Side-chain replacements in a nanobody against a Tolumonas DUF406 family protein

The starting design is a 126-residue nanobody that sits on its target, a DUF406 family protein from Tolumonas, through CDR1 and CDR3. All structures and outcomes here are computed, not measured.

Target: MTTVDHMEEVCEACGCVAEVGTIIRDGDDLVMIPVEGDNEEDARARQERYIAVAKEACPDVLVSSELQTVEDGVVLNTTLQFTCTAEKMIFEMRARFVR

Starting design: QVQLVESGGGLVQAGDSLRLSCAASGRTYSIYLMAWFRQAPGKEREFVAAITREDGITYYADSVRGRFTISKDNAKNTVNLRMNSLKSEDTAIYYCAADRQVLESLIGQVDYYDYWGQGTQVTVSS

Backbone model:
């Protein structure tokens, strides 16, 4: 892959692009959170807390969900697509406090 | 609940290899990340390696990269740590840890993991 210079700098709002036209993402901008719950209502309530944190880190975050039934409840498989790695990292650091 | 049991520790010579195993039981379908940490006498517990359940993505501390290999057997809910070219600095209690999420930027942090085993001693002598 083409070498990419110093991507440590923060651009305008919440972006992580230091130079216009440089490819700085490789697919690390996606996070999957398996949100457990006793039932769908419980899982969605927990999911809303994760989504709130995600939108705080990245207002343009894309959210999708897939409900899965498991032995003793449900899992709401939540996919969060961020616009850059910096937003993903901010979300991950804050998400530990949602649990 | 999830319970983790380590095995395979022991006394070996510098340069030897050793294989650790960690068996998970209980609500194992809720475990998405398994990791090894270690703690030498008088030091803080430090990250060694981790592997994700779904994609089998592996992570290694710089001090063990190239010498240690983490692998998994999802059918048996176990992870293994093959440790090659052991050094006296690898002497430690090795702990298995597991979590219900994969928050990639947090995998090296002790306080991130919900579940811990009791540990297995590895001693490397000259």
């Amino acid at each position: 892959m083409t070498t990419v210079d110093h991507m440590e700098e923060v651009c305008e709002a919440c972006g992580c692009v230091a130079e216009v036209g440089t490819i700085i993402r490789d697919g690390d901008d996606l996070v999957m959170i398996p949100v457990e719950g006793d039932n769908e209502e419980d899982a969605r309530a927990r999911q809303e807390r994760y989504i709130a944190v995600a939108k705080e880190a990245c207002p343009d975050v894309l959210v999708s969900s897939e409900l899965q039934t498991v032995e003793d409840g449900v899992v709401l498989n939540t996919t969060l697509q961020f616009t850059c790695t910096a937003e993903k990292m901010i979300f991950e650091m804050r998400a530990r406090f949602v649990r | 609940q999830v319970q983790l049991v380590e095995s395979g520790g022991g006394l070996v010579q510098a340069g030897d290899s050793l294989r650790l195993s960690c068996a998970a039981s209980g609500r194992t379908y809720s475990i998405y990340l398994m990791a090894w940490f270690r703690q030498a006498p008088g030091k803080e517990r430090e990250f060694v390696a981790a592997i994700t359940r779904e994609d089998g993505i592996t992570y290694y501390a710089d001090s063990v990269r190239g010498r240690f290999t983490i692998s998994k057997d999802n059918a048996k809910n176990t992870v293994n740590l093959r440790m090659n070219s052991l050094k006296s600095e690898d002497t430690a209690i090795y702990y298995c840890a597991a979590d219900r999420q994969v928050l990639e930027s947090l995998i090296g942090q002790v306080d991130y993991y919900d579940y811990w085993g009791q540990g297995t001693q590895v001693t490397v002598s000259s």

Numbering is sequential along each chain, with no antibody scheme, and residues are the binder's unless marked as the target's. In CDR1, Arg27 and Tyr29 face an acidic patch formed by target Glu36 and Asp72, while Tyr32 rests on target Met32 and Pro34. CDR3 lies along the helical stretch carrying target Lys88, Glu92 and Arg96, and also reaches target Tyr50 and Arg99. Each mutant is built on the best design so far and compared with it.

1. If Tyr29Phe, Ser30His and Asp111Gly are applied, binding is predicted to go down. His30 gains a hydrogen bond to target Glu36, but Phe29 lacks the hydroxyl for bonding to target Asp72, and Gly111 gives up the salt bridge to target Arg96. The losses probably outweigh the gain.

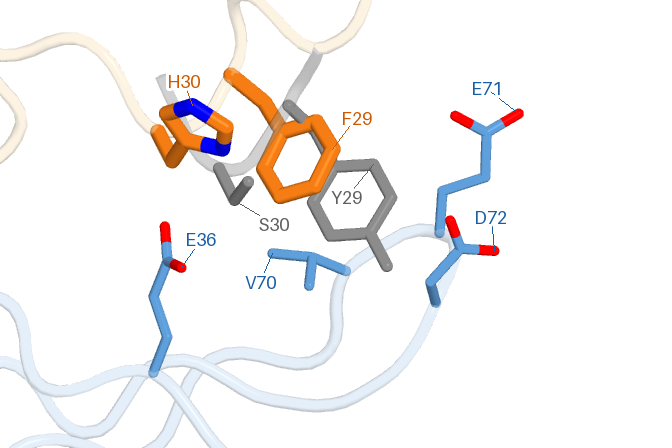
Tyr29Phe and Ser30His near target Glu36, Val70 and Asp72, with old side chains gray, new ones orange and target residues blue. These views use one predicted model apiece and draw its polar contacts as dashes; the text goes by what most predictions agree on, which may be fewer bonds.

2. In the Gln101Ile, Tyr112Ile mutant, the modelled interaction is weakened. Position 101 trades a hydrogen bond to target Tyr50 for packing against target Ile33 and Pro34, and position 112 loses its glancing contacts. The salt bridges from Asp99 and Asp114 to target Arg99 also disappear, so no single cause stands out.

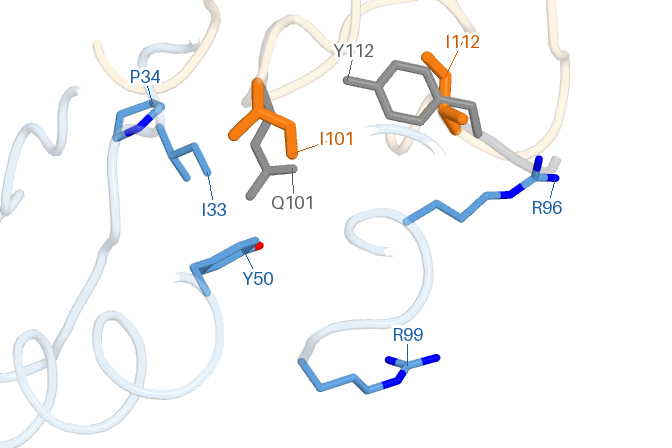
Gln101Ile and Tyr112Ile with target Ile33, Pro34, Tyr50 and Arg99.

3. In simulations, the Arg27Glu, Tyr29Phe mutant binds far less favorably than the best design so far. No reliable pose emerges. Arg27 normally pairs with target Glu36 and Asp72, so glutamate plausibly turns attraction into repulsion, on top of the missing Tyr29 hydroxyl.

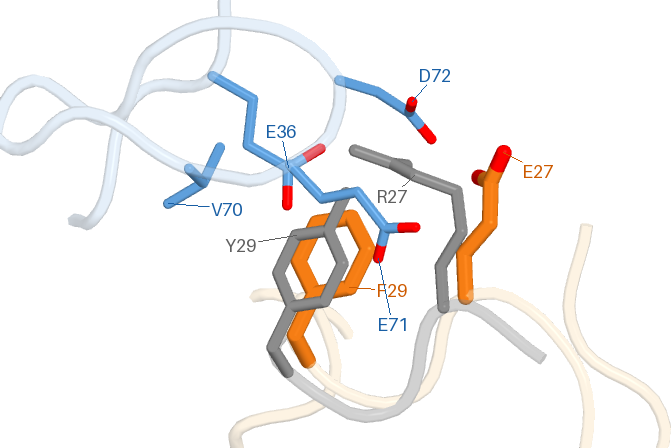
Arg27Glu and Tyr29Phe beside target Glu36, Val70 and Asp72.

4. For Tyr32Phe with Leu103Asn, the computed call is strongly unfavorable. The binder cannot be placed with confidence. Phenylalanine keeps the ring that covers target Met32 and Pro34, so putting a polar amide where leucine lies against target Glu92 looks more disruptive, though neither replacement is tested alone.

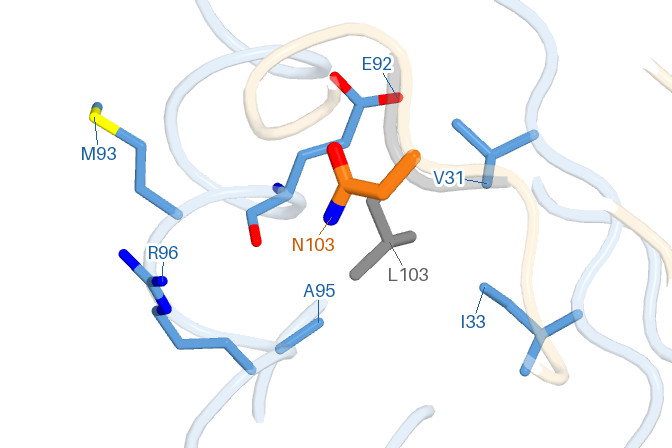
Leu103Asn, overlaid on the earlier pose, near target Glu92, Ala95 and Arg96.

5. With Arg27Tyr, Ser105Asn and Leu106Val, binding is expected to drop sharply. The pose is too uncertain to read. The replacements remove Arg27's charge and may disturb both Ser105's hydrogen bonds to target Glu92 and Leu106's fit against target Met93 and Arg96.

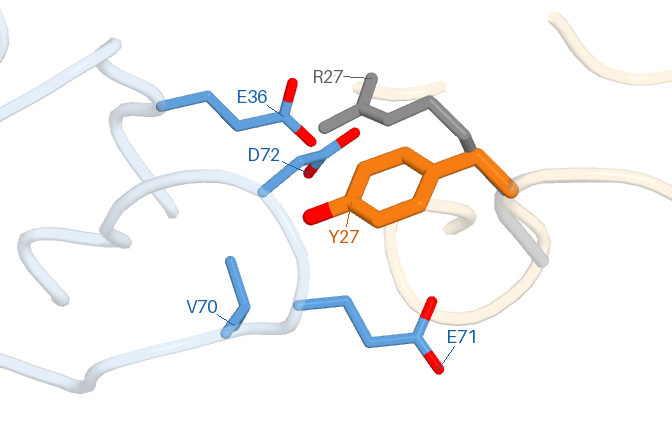
Arg27Tyr, overlaid on the earlier pose, near target Glu36 and Asp72.

6. In the Tyr29Phe, Glu104Ser mutant, the predicted interaction is greatly weakened. There is no dependable pose, but each loop presumably loses an anchor: the hydrogen bond to target Asp72 in CDR1, and the salt bridge to target Lys88 in CDR3.

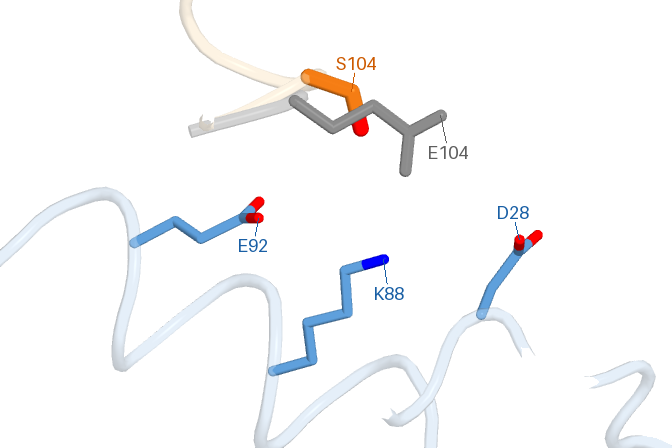
Glu104Ser, overlaid on the earlier pose, with target Asp28, Lys88 and Glu92.

7. In the modelled complex, the Arg27Tyr, Asp114Leu mutant binds less favorably. Tyr27 leans on target Asp72 and Leu114 on target Arg99, but packing appears a poor substitute for the former salt bridges. Tyr29 also loses its hydrogen bond, and Leu106 its contact with target Met93.

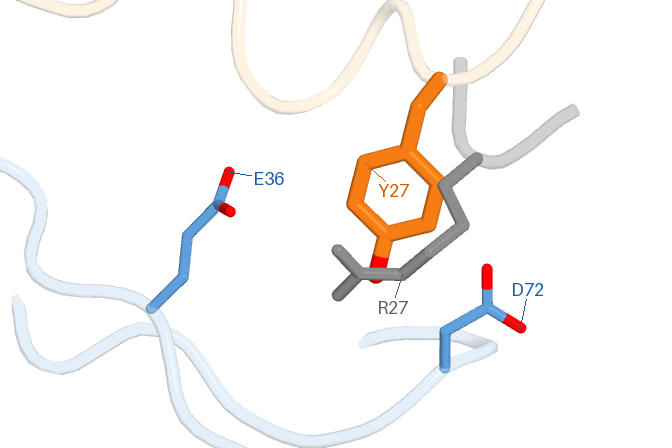
Arg27Tyr next to target Glu36 and Asp72.

8. The prediction for Gln101Trp, Leu103Arg and Leu106Tyr together is unfavorable. Trp101 spreads over a largely hydrophobic patch including target Ile33, Tyr50 and Phe91, and Tyr106 hydrogen-bonds to the backbone of target Met89. However, Arg103 sits near the like charge of target Arg99, and the pose shifts at the expense of CDR1 contacts. Either could offset the added packing.

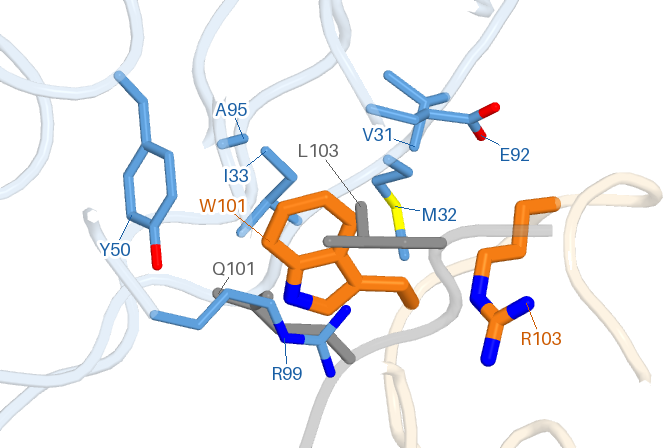
Gln101Trp and Leu103Arg among target Ile33, Tyr50, Glu92 and Arg99.

9. If Tyr29Arg, Asp99Ala and Tyr112Ile are applied, predicted binding goes up substantially. Arg29 stays against target Val70 and turns the hydrogen bond with target Asp72 into a salt bridge, which should suit this acidic patch. Ile112 and Leu103 settle against target Arg96, and Ser30 bonds to target Glu36. Position 99 loses its salt bridge to target Arg99, and Gln109 its hydrogen bond to target Arg96. The credit cannot be divided, and all three replacements carry forward.

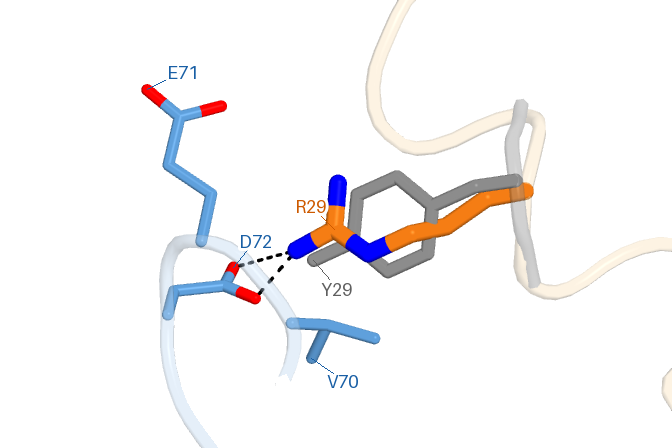
Tyr29Arg with target Val70, Glu71 and Asp72.

10. In the Glu54Asp, Gln101Ile mutant, the computed interaction is strengthened, and both replacements are kept. Ile101 exchanges glutamine's hydrogen bond for hydrophobic contact with target Ile33 and Tyr50. Position 54, in CDR2, has no consistent contact either way, though it could act indirectly. Ile101 and Ile112 also appear together in mutant 2, so their value seems to depend on the surrounding sequence.

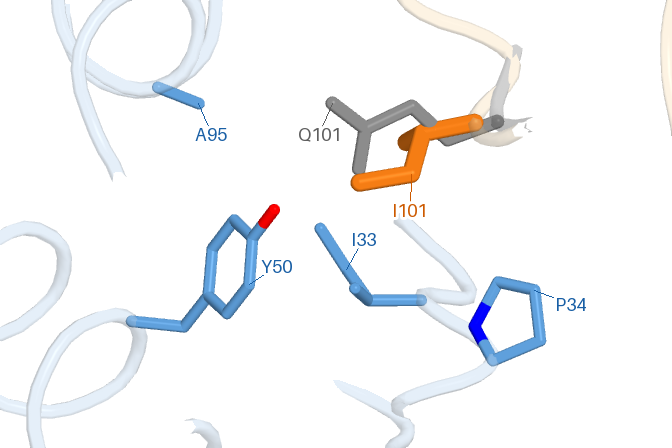
Gln101Ile beside target Ile33, Pro34, Tyr50 and Ala95.

11. In simulations, the Arg29Lys, Ser105Lys mutant binds far less favorably, with no trustworthy pose. Arg29 by now bridges both target Glu36 and Asp72, which lysine's single amine may struggle to match. Lys105 could complement target Glu92 in charge, but may be too long to reproduce serine's hydrogen bond.

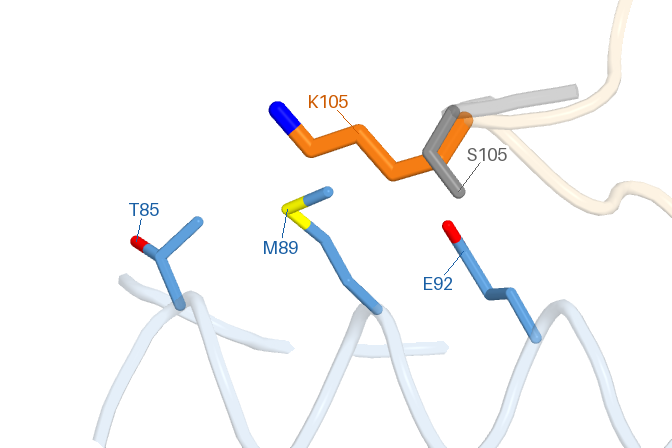
Ser105Lys near target Thr85, Met89 and Glu92.

12. For Ile101Trp with Ser105His, the predicted call is strongly unfavorable. Trp101 touches more of the hydrophobic patch, and His105 swaps the side-chain hydrogen bond to target Glu92 for one to target Asp28. Leu103 comes off target Ala95 and Ile112 off target Arg96. Crowding is possible, but the contacts do not explain so large a drop.

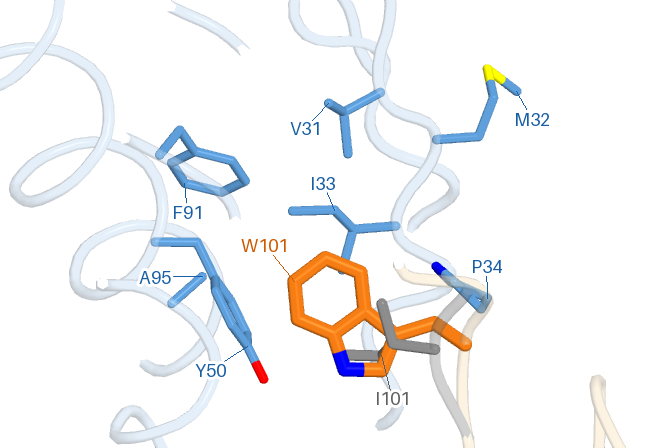
Ile101Trp among target Val31, Ile33, Tyr50, Phe91 and Ala95.

13. With Ser30Lys and Leu103Phe, binding is predicted to rise, and both carry forward. Lys30 lies against target Glu36, which serine now only grazes. Phe103 covers target Glu92, Ala95 and Arg96 just as leucine does, perhaps more fully with its broad ring. Leu106 picks up target Glu92, while Ile112 leaves target Arg96.

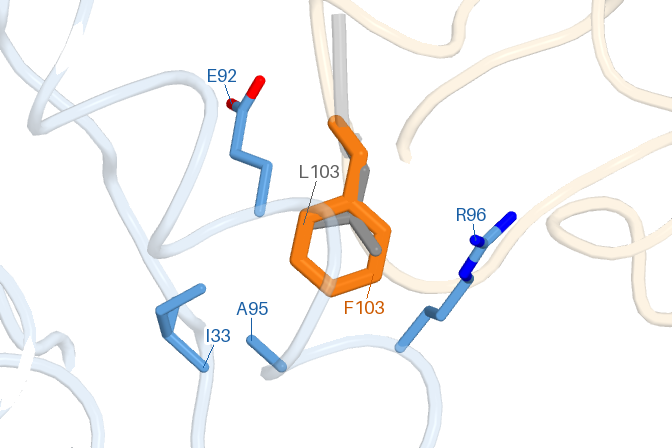
Leu103Phe with target Ile33, Glu92, Ala95 and Arg96.

14. In the Lys30Asn, Phe103Asp mutant, the modelled interaction is much weaker, and its geometry is unresolved. Asp103 would replace the ring with a negative charge beside target Glu92, a likely mismatch, while Asn30 removes a positive charge near target Glu36.

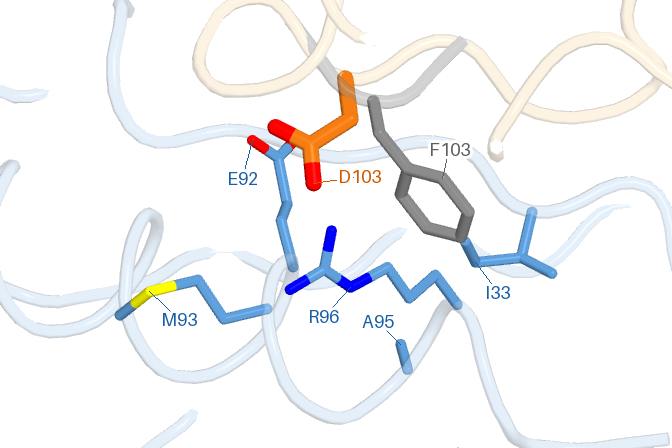
Phe103Asp, overlaid on the earlier pose, near target Glu92, Ala95 and Arg96.

15. The Tyr32Arg, Phe103His mutant is computed to bind far less favorably than the best design so far. No convincing pose results. Both replacements put more polar groups at packing positions, one facing target Met32 and Pro34 and the other the target helix, which may account for the loss.

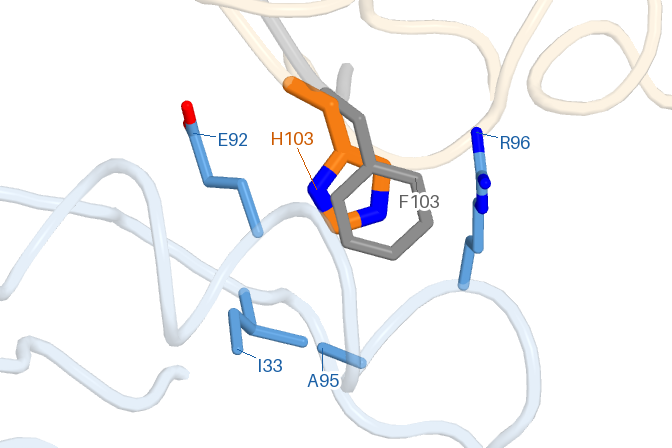
Phe103His beside target Ile33, Glu92, Ala95 and Arg96.

16. For Arg27His with Ser105Tyr, the computed call is roughly neutral, and neither is kept. His27 gives up the salt bridge to target Asp72. Tyr105 loses serine's side-chain hydrogen bond to target Glu92 but keeps the backbone one, and extends its packing to target Thr85 and Lys88. Gains and losses may cancel.

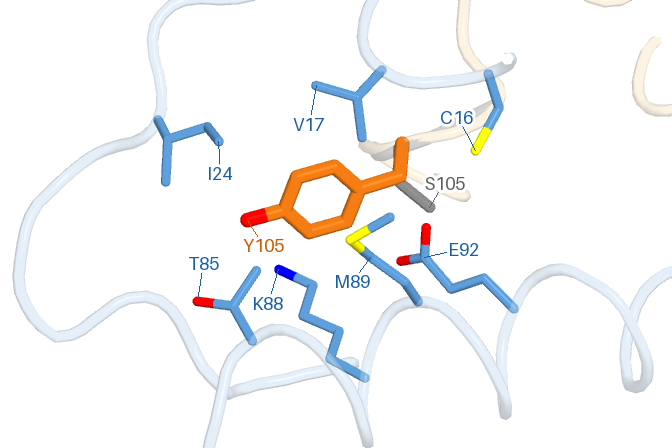
Ser105Tyr near target Thr85, Lys88, Met89 and Glu92, with the old binder overlaid on the new pose.

17. If Lys30Phe and Phe103Val are applied, binding is expected to fall steeply. The binder's placement is uncertain. Valine is hydrophobic but may be too short to span target Glu92, Ala95 and Arg96, and Phe30 offers no charge to complement target Glu36.

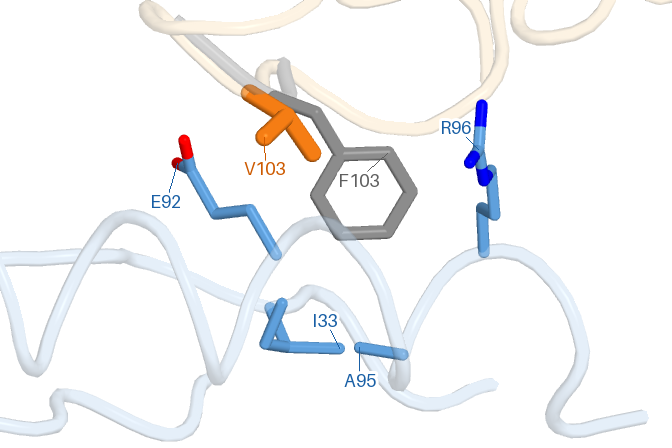
Phe103Val, overlaid on the earlier pose, with target Glu92, Ala95 and Arg96.

18. In the Arg29Asn, Glu104Tyr mutant, the predicted interaction is severely weakened. The pose shifts, Asn29 makes no lasting contact, and Tyr104 retains only the backbone hydrogen bond to target Glu92. Losing the salt bridges from these positions to target Glu36, Asp72 and Lys88 is the likely cause.

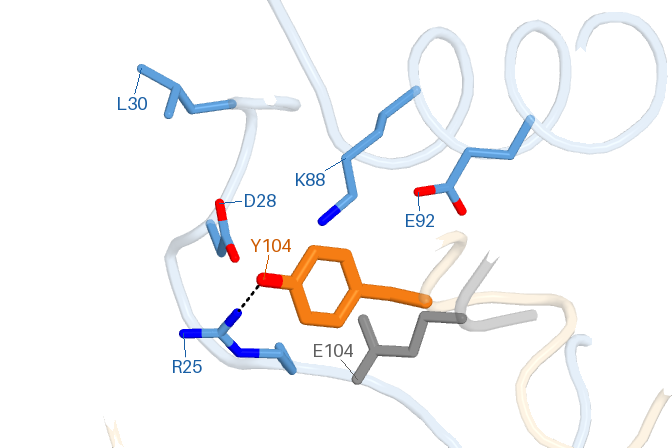
Glu104Tyr near target Asp28, Lys88 and Glu92.

The best design overall is mutant 13, which is predicted to bind far better than the start. It carries Tyr29Arg, Ser30Lys, Glu54Asp, Asp99Ala, Gln101Ile, Leu103Phe and Tyr112Ile.

Final design: QVQLVESGGGLVQAGDSLRLSCAASGRTRKIYLMAWFRQAPGKEREFVAAITRDDGITYYADSVRGRFTISKDNAKNTVNLRMNSLKSEDTAIYYCAAARIVFESLIGQVDIYDYWGQGTQVTVSS

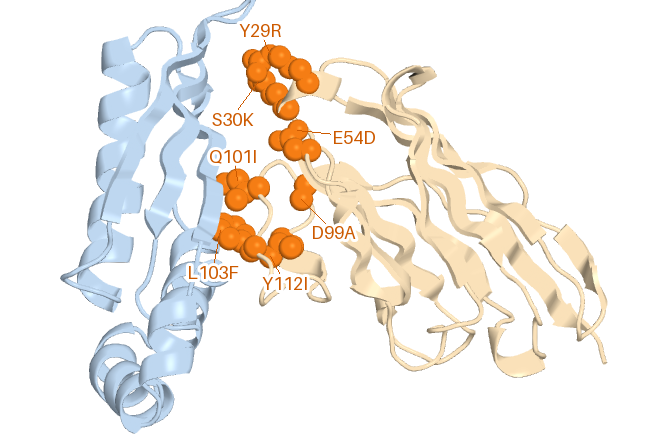
The whole final complex, with the target pale blue, the binder pale orange and side chains that differ from the start as orange spheres.

Since every mutant combines replacements, preferences at single positions are inferences. In CDR1, the predictions favor positive side chains facing target Glu36 and Asp72, with Arg29 flanked by Arg27 and Lys30, and Tyr32 lying over target Met32 and Pro34. In CDR3, they favor a medium hydrophobic residue at 101 against target Ile33 and Tyr50, with phenylalanine at 103 and leucine at 106 along the target helix. Polar anchors surround that packing: Glu104 to target Lys88, Ser105 to target Glu92, and Asp111 to target Arg96.

The predictions disfavor designs that put acid at 27, strip the charge from 104 or 111, place tryptophan at 101, or make 103 small, polar or charged. More contact alone is not enough: they favor side chains that fit the surface while leaving those anchors in place.